The binder, an antibody Fv, covers a patch of a four-helix bundle protein from Chryseobacterium where short loops meet the ends of helices. Exposed leucine and phenylalanine side chains lie there among charged and polar groups. All structures and binding effects described here are computed, and none comes from experiment.

Target sequence: MRDYKKYDTWKIAHELVKEIYTISENFPKSELFGLASQIRRAAVSIPTNIAEGCGRFTDKEFARFLDISIGSTNETEYLLLLSCDLGFTSKDKIADLNATLNLTRQKLIQLRKKLLNNN

Starting design: VH: EVQLVQSGGGLVQPGRSLRLSCTASGFTDSNNAASWVRQAPGKGLEWVGFIRIKFYSYTTEYAASVKGRFTISRDDSKSIAYLQMNSLKTEDTAVYYCTREEGIEEYWGQGTLVTVSS VL: DVVMTQSPLSLPVTPGEPASISCRSSQSIVNDDGRTVLDWYLQKPGQSPQLLIYLVSNRASGVPDRFSGSGSGTDFTLKISRVEAEDVGVYYCMQLDESLRLTFGPGTKVDIK

Predicted complex (target, then binder):
């Protein structure tokens, strides 16, 4: 059984989730049920699906969960862009988060590729 | 400096209409939800309703006591929020406040008295 | 709709003494991520209401640290560690839930005795 805590992409995604919670704490209270809730769910989905995939018996099944994590990474990136465009945060505050999202996506794609090539 | 300046109150007879205005200045952009709160003489605060930003297509919510009679709208090009009050009743007599939020900050207008009396 | 109650409705105080105001909701107002929109407002005589505490326990900008909020679920408390003369007025709690409807408590009048 795979240990999800040993994957670099999970470690990076876990830290990203904590940062998303921090930045969204300062969104307007009317957004607690809107954009703040949406971005938190998208971010949490990234490491959650890595962990879920680690519980699967085949590399093909694991890769399917990594596809979900990649999609959630893209959703989180979009919601950060939207949050900035709406003035709830700023480019300066999200610059490191965007870099981390890019790295997370790259590592997920690399891991997925490895899994599908191990046939 | 961020300010909300209100206008449009007064004395009206029951069954008539009145429109209140709330002009915003000093806000960074128009991505701030706007609300109306009223206070009957000698009474507590009562939420009237709010209007969301353009991203949410300016959708609105209202308190049950005013739903169907009051309409909230906004003109972002003028930085104004409106409260249209139709079919006014004596129990609508109150000071009406507008509010807006920006991040964690909340701003209130000075209040506008509406008196509904025959 | 969520009904908010406050206790006491009138609170005479002596400057320098602590004060405590309770707010209760008719149902839990905790949202899915564990956060609660439970705010406290002060309306000083002749003024518009001003935000004191947001999200249960966070002080708004410029609010002195003698004001604190706490609570969870249905029971919430505003405390003033040492009341000052400028603290007189009516204190309201307010909630916003997932229906996007706001409800205020009836208010607690704090006055110097």
């Amino acid at each position: 059984m795979r240990d999800y805590k040993k994957y670099d992409t999970w470690k990076i995604a876990h830290e990203l989730v904590k940062e998303i919670y921090t930045i969204s704490e300062n969104f307007p209270k009317s957004e607690l049920f809107g954009l703040a809730s949406q971005i938190r769910r998208a971010a949490v989905s990234i490491p959650t699906n890595i962990a879920e995939g680690c519980g699967r018996f085949t590399d093909k099944e694991f890769a399917r969960f990594l596809d979900i994590s990649i999609g959630s990474t893209n959703e989180t990136e979009y919601l950060l862009l939207l949050s900035c465009d709406l003035g709830f945060t700023s480019k300066d505050k999200i610059a490191d988060l965007n870099a981390t999202l890019n790295l997370t996506r790259q590592k997920l794609i690399q891991l997925r590729k490895k899994l599908l090539n191990n046939n | 400096e961020v300010q909300l300046v209100q206008s449009g109150g007064g004395l009206v007879q029951p069954g008539r209409s009145l429109r209140l205005s709330c002009t915003a200045s000093g806000f960074t952009d128009s991505n701030n939800a706007a609300s109306w709160v009223r206070q009957a003489p000698g009474k507590g605060l009562e939420w009237v309703g709010f209007i969301r930003i353009k991203f949410y297509s300016y959708t609105t919510e209202y308190a049950a006591s005013v739903k169907g009679r009051f309409t909230i709208s906004r003109d972002d090009s003028k930085s104004i929020a409106y409260l249209q009050m139709n079919s006014l009743k004596t129990e609508d007599t109150a000071v009406y406040y507008c509010t807006r939020e920006e991040g964690i900050e909340e701003y209130w207008g000075q209040g506008t008295l509406v008196t509904v009396s025959s | 709709d969520v009904v908010m109650t406050q206790s006491p409705l009138s609170l005479p105080v002596t400057p320098g003494e602590p004060a405590s105001i309770s707010c209760r909701s008719s149902q839990s107002i905790v949202n899915d991520d564990g956060r609660t929109v439970l705010d406290w407002y002060l309306q000083k005589p002749g003024q518009s209401p001003q935000l004191l505490i947001y999200l249960v326990s966070n002080r708004a900008s410029g609010v002195p640290d003698r004001f604190s909020g706490s609570g969870s679920g249905t029971d919430f408390t505003l405390k003033i560690s040492r009341v000052e003369a400028e603290d007189v007025g009516v204190y309201y709690c307010m909630q916003l839930d997932e229906s996007l409807r706001l409800t205020f408590g009836p208010g607690t009048k704090v006055d110097i005795k």

The prefixes H: and L: mark the binder's heavy and light chains, and target residues carry no prefix. Numbering is sequential along each chain. Each trial is compared with the parent, the best design up to that point.

In trial 1, H:F55->S/H:G103->Q/L:R35->N is predicted to impair binding severely. In the parent, H:F55 of CDR-H2 rests on L82 and L86, H:G103 of CDR-H3 skims N26 through K29, and L:R35 of CDR-L1 lies against L32 and the like-charged R40. The variant cannot be placed reliably on the target, so its contacts are unknown and no single mutation can be blamed.

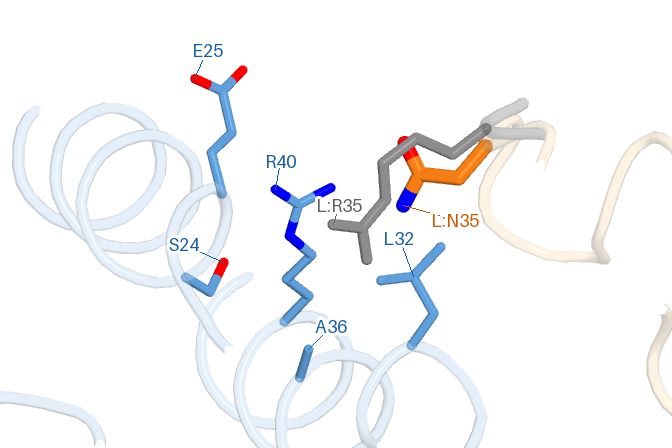
L:R35->N overlaid on the parent's pose, with the old side chain gray, the new one orange, and target residues S24, E25, L32, A36 and R40 blue. The close-ups each come from a single predicted structure, whose polar contacts are dashed; the text goes by what most predictions agree on, which may be fewer bonds.

Trial 2, H:N31->V, gives a much poorer predicted binder. This CDR-H1 asparagine packs against L86 and hydrogen-bonds to its backbone, whereas valine only grazes L86 and F88. The loss of the polar amide probably accounts for the result, and a new bond from H:Y56 to the L35 backbone does not compensate.

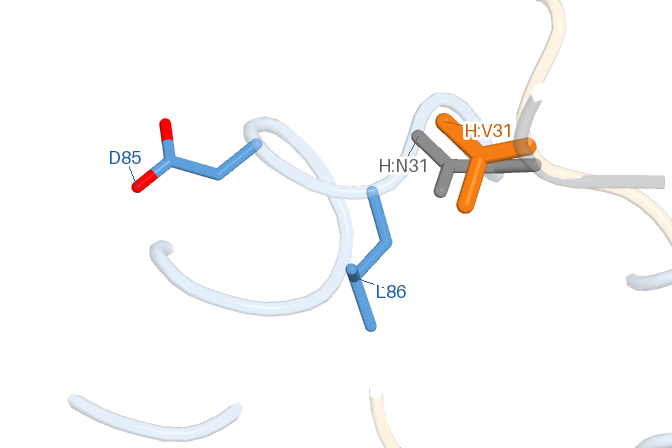
H:N31->V beside target residues D85 and L86.

With H:I104->R/H:E106->M in trial 3, predicted binding is reduced. In CDR-H3, arginine exchanges the isoleucine's packing on N26 for a hydrogen bond. Methionine gives up the glutamate's salt bridge to K29 and finds no lasting partner, and framework residue L:Y41 also loses its bond to K29. The missing salt bridge is a plausible cause, although the mutations are not tested separately.

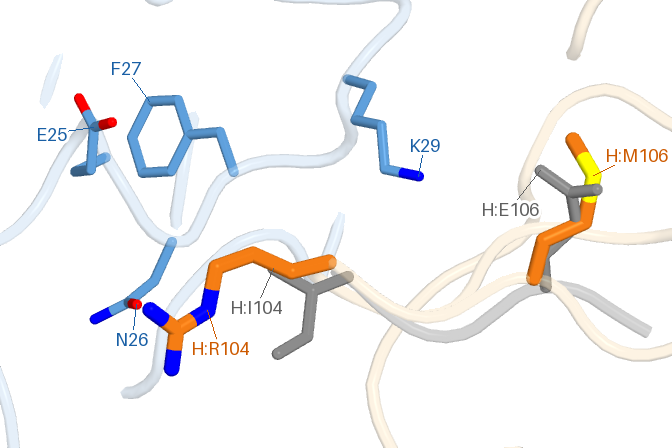
H:I104->R/H:E106->M with target residues E25, N26, F27 and K29.

Trial 4 introduces H:N31->D, and the variant is a poorer predicted binder. The asparagine's packing and hydrogen bond at L86 give way to a bond between the two backbones. Like valine, aspartate has no side-chain donor, which suggests that the amide's ability to donate a hydrogen bond matters here.

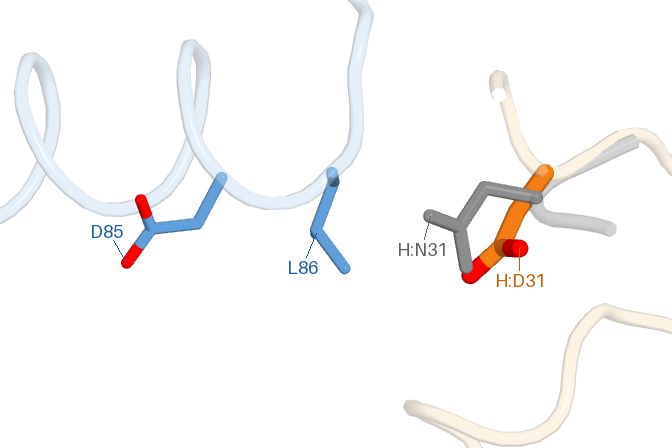
H:N31->D next to target residues D85 and L86.

In trial 5, H:A33->F/H:E101->T/L:L55->D greatly reduces predicted binding. In the parent, H:E101 of CDR-H3 packs against P28 and hydrogen-bonds to S30, while H:A33 of CDR-H1 and L:L55 of CDR-L2 just reach S30 and L32, respectively. No dependable arrangement emerges for the variant, so crowding or lost bonding near S30 remains conjecture.

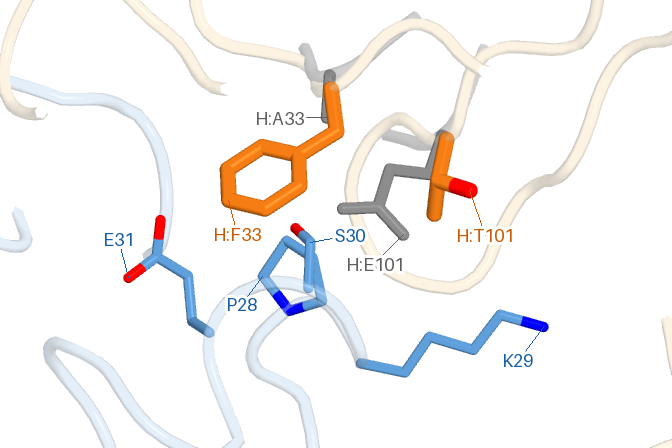
H:A33->F/H:E101->T with target residues P28, K29, S30 and E31.

Trial 6 combines H:R52->E/H:F55->Y/L:L96->F and yields a far poorer predicted binder. H:Y55 still rests on L82 and L86, and L:F96 of CDR-L3 still meets F33. In CDR-H2, however, an arginine that brushes S30 becomes a glutamate close to E31. Repulsion between the carboxylates is a likely contributor, though the larger aromatic side chains may also fit less well.

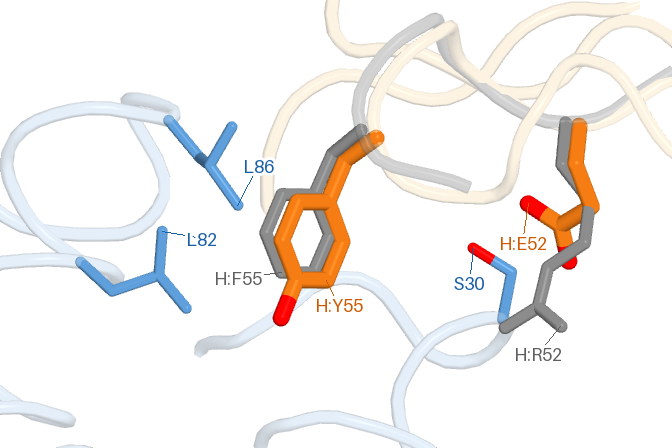
H:R52->E/H:F55->Y with target residues S30, L82 and L86.

H:E101->I, in trial 7, is predicted to impair binding strongly. Isoleucine keeps the packing on P28 and adds K29, but cannot hydrogen-bond to S30. New contacts from L:D33 to R40 and from L:R35 to the S24 backbone do not offset the change. The position appears to need a polar group that can accept a bond from S30.

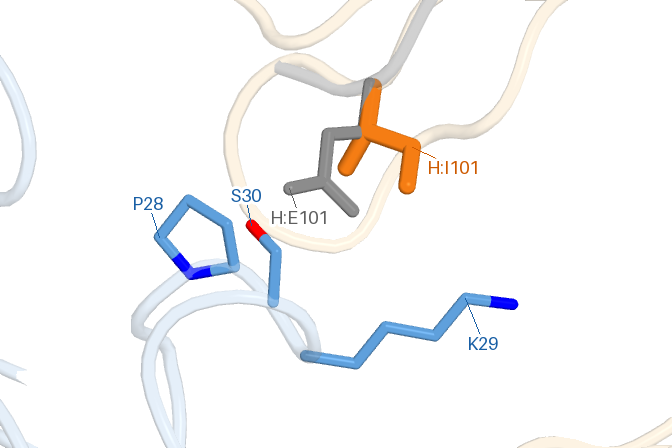
H:E101->I against target residues P28, K29 and S30.

In trial 8, H:D29->N/L:E98->P is predicted to improve binding, and the variant becomes the parent. Neither site changes partners: H:N29 of CDR-H1 stays at the fringe of L86 and G87, and L:P98 of CDR-L3 lies on F33 as the glutamate does. Elsewhere, H:E101 gains packing on S30 and a bond to its backbone, and L:V37 reaches F33. The loops may sit more closely on the target, but neither mutation can be credited alone.

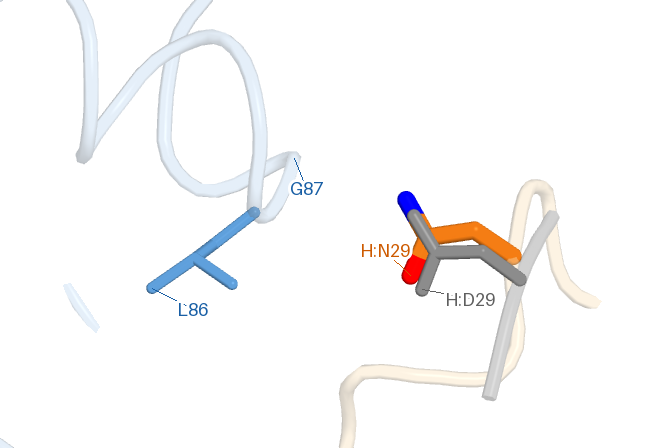
H:D29->N near target residues L86 and G87.

Trial 9, L:V37->G, gives a better predicted binder and is carried forward. The CDR-L1 valine packs against L32 and F33, whereas glycine hardly reaches L32. In exchange, L:N31 bonds to the L32 backbone, L:L55 packs on L32 and L:D33 packs on R40. Removing the branched side chain seems to let its neighbours approach the target.

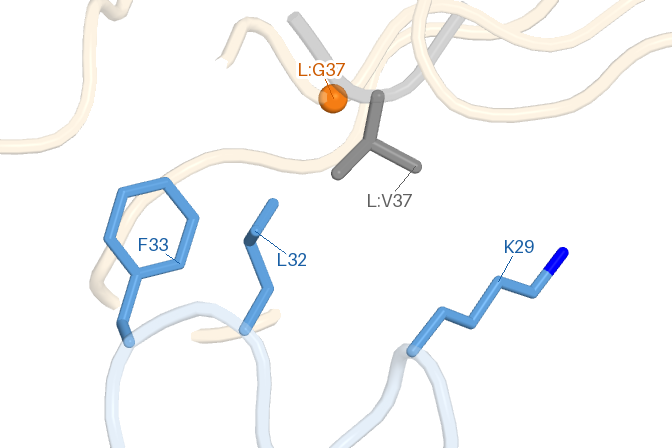
L:V37->G with target residues K29, L32 and F33.

After H:I104->P in trial 10, predicted binding is essentially unchanged, and the parent is kept. Proline takes over the isoleucine's packing on N26, so either nonpolar side chain seems adequate. H:N29 gains bonds to the L86 and G87 backbones and packs on G87, while H:N31 stops packing on L86, with no clear net effect.

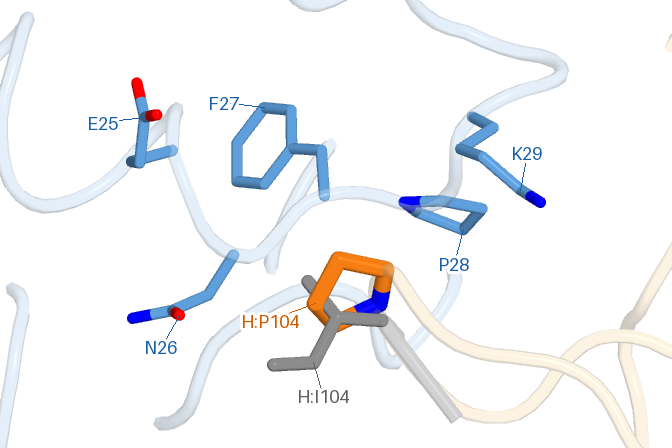
H:I104->P alongside target residues E25 through K29.

In trial 11, H:G103->A/L:P98->H is predicted to impair binding. Histidine keeps the proline's contact with F33. Alanine, like glycine, only skims N26 through P28, now reaching toward G87 and F88 instead of K29. L:N58 gains a bond to E25, and L:L100 packs on F33. These contacts do not explain the decline.

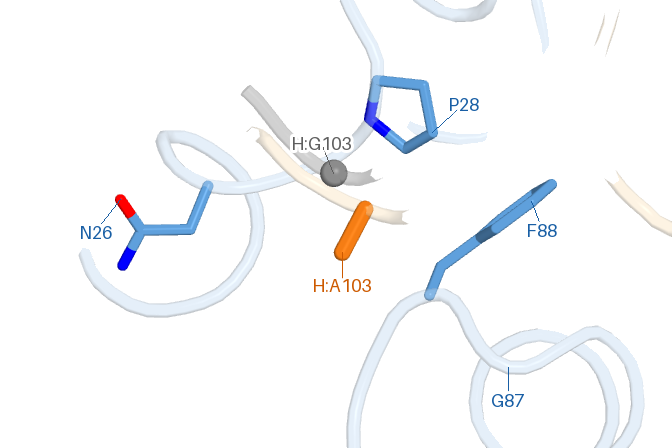
H:G103->A among target residues N26, P28, G87 and F88.

With H:A33->L/H:I104->P/L:N31->S in trial 12, predicted binding is improved, and all three mutations enter the parent. Leucine packs on S30, which alanine scarcely reaches, and proline stays on N26. The CDR-L1 serine keeps F33 and trades a bond to the L32 backbone for packing on that residue. The shifts at H:N29 and H:N31 seen in trial 10 recur, and L:Y41 loses its bond to K29. Since the proline alone is neutral, the gain probably involves the leucine, the serine or both.

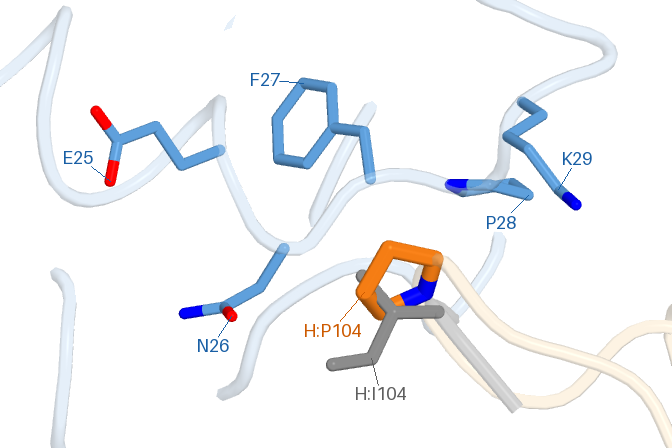
H:I104->P with target residues E25, N26, F27, P28 and K29.

Trial 13, H:N29->D/L:P98->E, leaves predicted binding about the same, so the parent stands. This reversal of trial 8 removes the bonds from H:N29 to the L86 and G87 backbones, while H:N31 resumes packing on L86 and L:E98 maintains contact with F33. Those bonds appear dispensable, and the pair's earlier benefit seems to depend on the surrounding sequence.

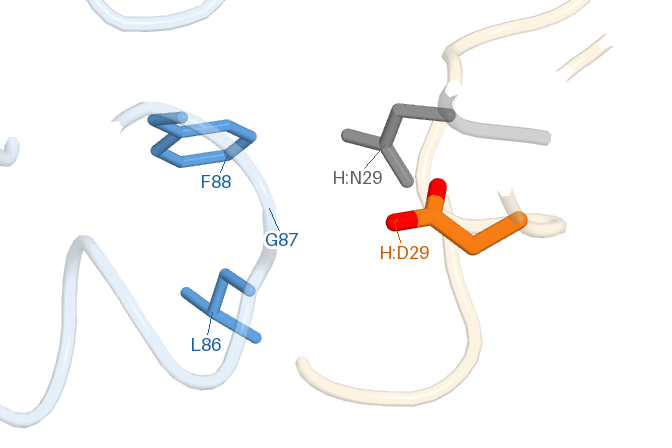
H:N29->D near target residues L86, G87 and F88.

In trial 14, H:G103->L produces a poorer predicted binder. Leucine packs on N26, where glycine passes lightly along N26 through K29. H:E101 gains contacts with K29 and H:N31 with L86, but H:N29 lets go of L86 and G87. As trial 13 tolerates that loss, a likelier explanation is that a side chain here strains or displaces CDR-H3. This would also fit the variants carrying glutamine or alanine.

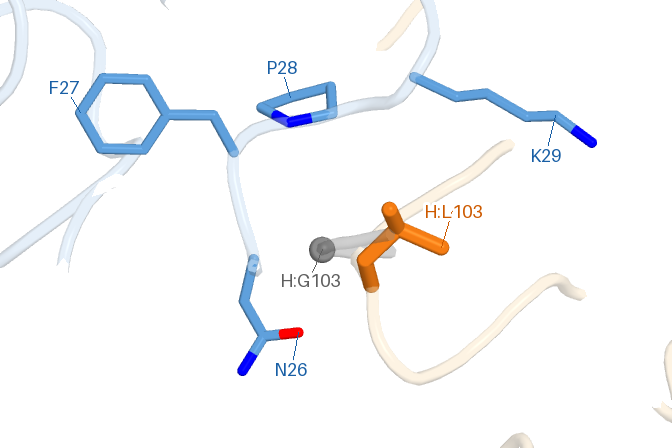
H:G103->L facing target residues N26, F27, P28 and K29.

Trial 15 applies H:R52->K/L:S31->D/L:G37->N, and predicted binding is reduced. In this parent H:R52 forms a salt bridge with E31, which the shorter lysine fails to keep despite its charge. L:D31 holds F33 but not L32, and L:N37 bonds to the K29 backbone where glycine only brushes L32. L:L96 loses L32 and F33, and L:D33 trades packing on R40 for contacts with Y21. Either the lost salt bridge or the thinner hydrophobic cover could be responsible.

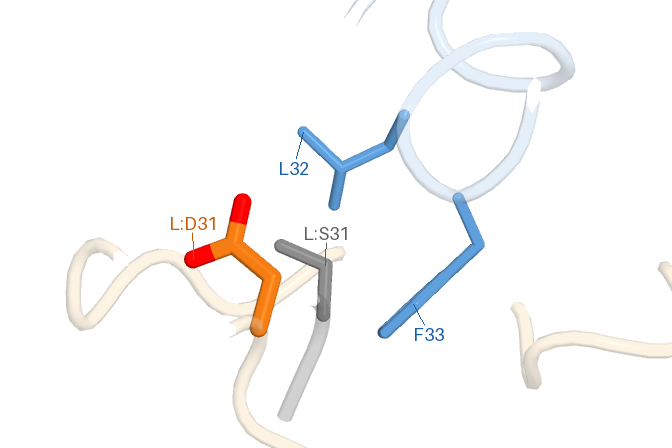
L:S31->D beside target residues L32 and F33.

In trial 16, L:R35->Q/L:L55->V/L:L96->D is predicted to impair binding sharply. Glutamine lies on F33 instead of L32 and R40, and valine retains only a trace of the packing that L:L55 makes on K29 and L32. Aspartate replaces the packing of L:L96 on K29, L32 and F33 with a salt bridge to K29. Among other shifts, H:N29 releases L86 and G87. All three mutations withdraw nonpolar contact from L32, which probably outweighs the new charge pair.

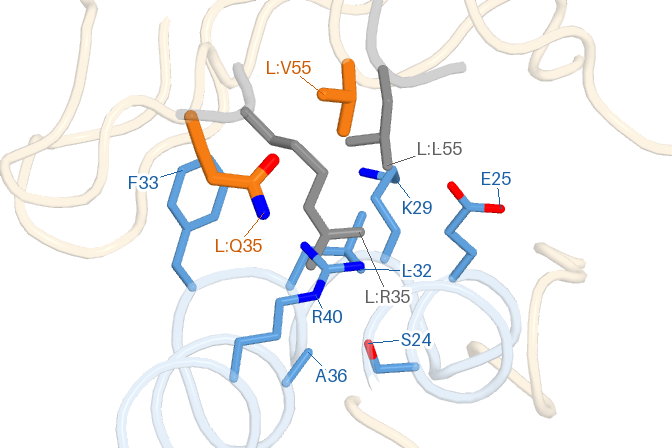
L:R35->Q/L:L55->V with target residues including K29, L32, F33 and R40.

The best design overall is that of trial 12, which carries H:D29->N/H:A33->L/H:I104->P/L:N31->S/L:V37->G/L:E98->P. It is a far better predicted binder than the starting design, and its interface is modelled with confidence.

Final design: VH: EVQLVQSGGGLVQPGRSLRLSCTASGFTNSNNLASWVRQAPGKGLEWVGFIRIKFYSYTTEYAASVKGRFTISRDDSKSIAYLQMNSLKTEDTAVYYCTREEGPEEYWGQGTLVTVSS VL: DVVMTQSPLSLPVTPGEPASISCRSSQSIVSDDGRTGLDWYLQKPGQSPQLLIYLVSNRASGVPDRFSGSGSGTDFTLKISRVEAEDVGVYYCMQLDPSLRLTFGPGTKVDIK

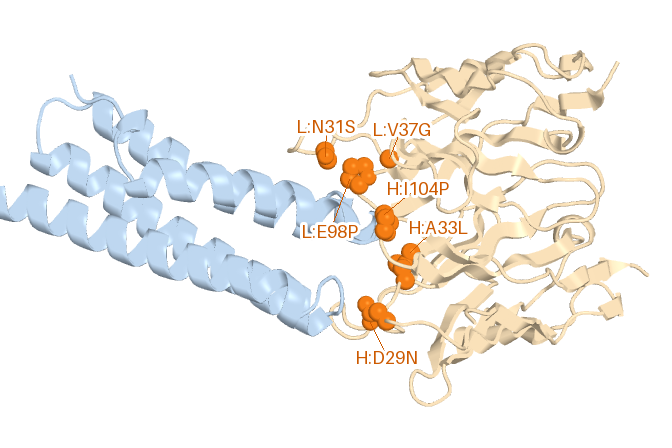
The whole final complex, with the target pale blue, the binder pale orange and side chains that differ from the start as orange spheres.

Against this target, the predictions favor nonpolar cover over L32 and F33, surrounded by well-matched polar groups. L:L55 and L:L96 supply much of that cover, helped by L:I29, L:S31, L:R35 and L:P98, while the aromatic H:F55 covers L82 and L86. Single mutations give the clearest support to glutamate at H:101 for S30, asparagine at H:31 for the L86 backbone, and glycine at L:37 and H:103, where leaving room appears to help. Isoleucine and proline serve about equally at H:104. The charge pairs of H:R52 with E31 and H:E106 with K29, and the packing of H:L33 on S30, draw support only from combined mutations. Acidic L:D39, L:D33 and L:D32 meet K29, R40 and R41, respectively, but are never varied.

The predictions disfavor nonpolar replacements for the hydrogen-bonding residues at H:31 and H:101, bulk at the glycine positions and, less certainly, an acid beside E31 or polar groups in place of the leucines over L32. An added hydrogen bond or salt bridge does not by itself make a better predicted binder, particularly when existing contacts are given up to form it.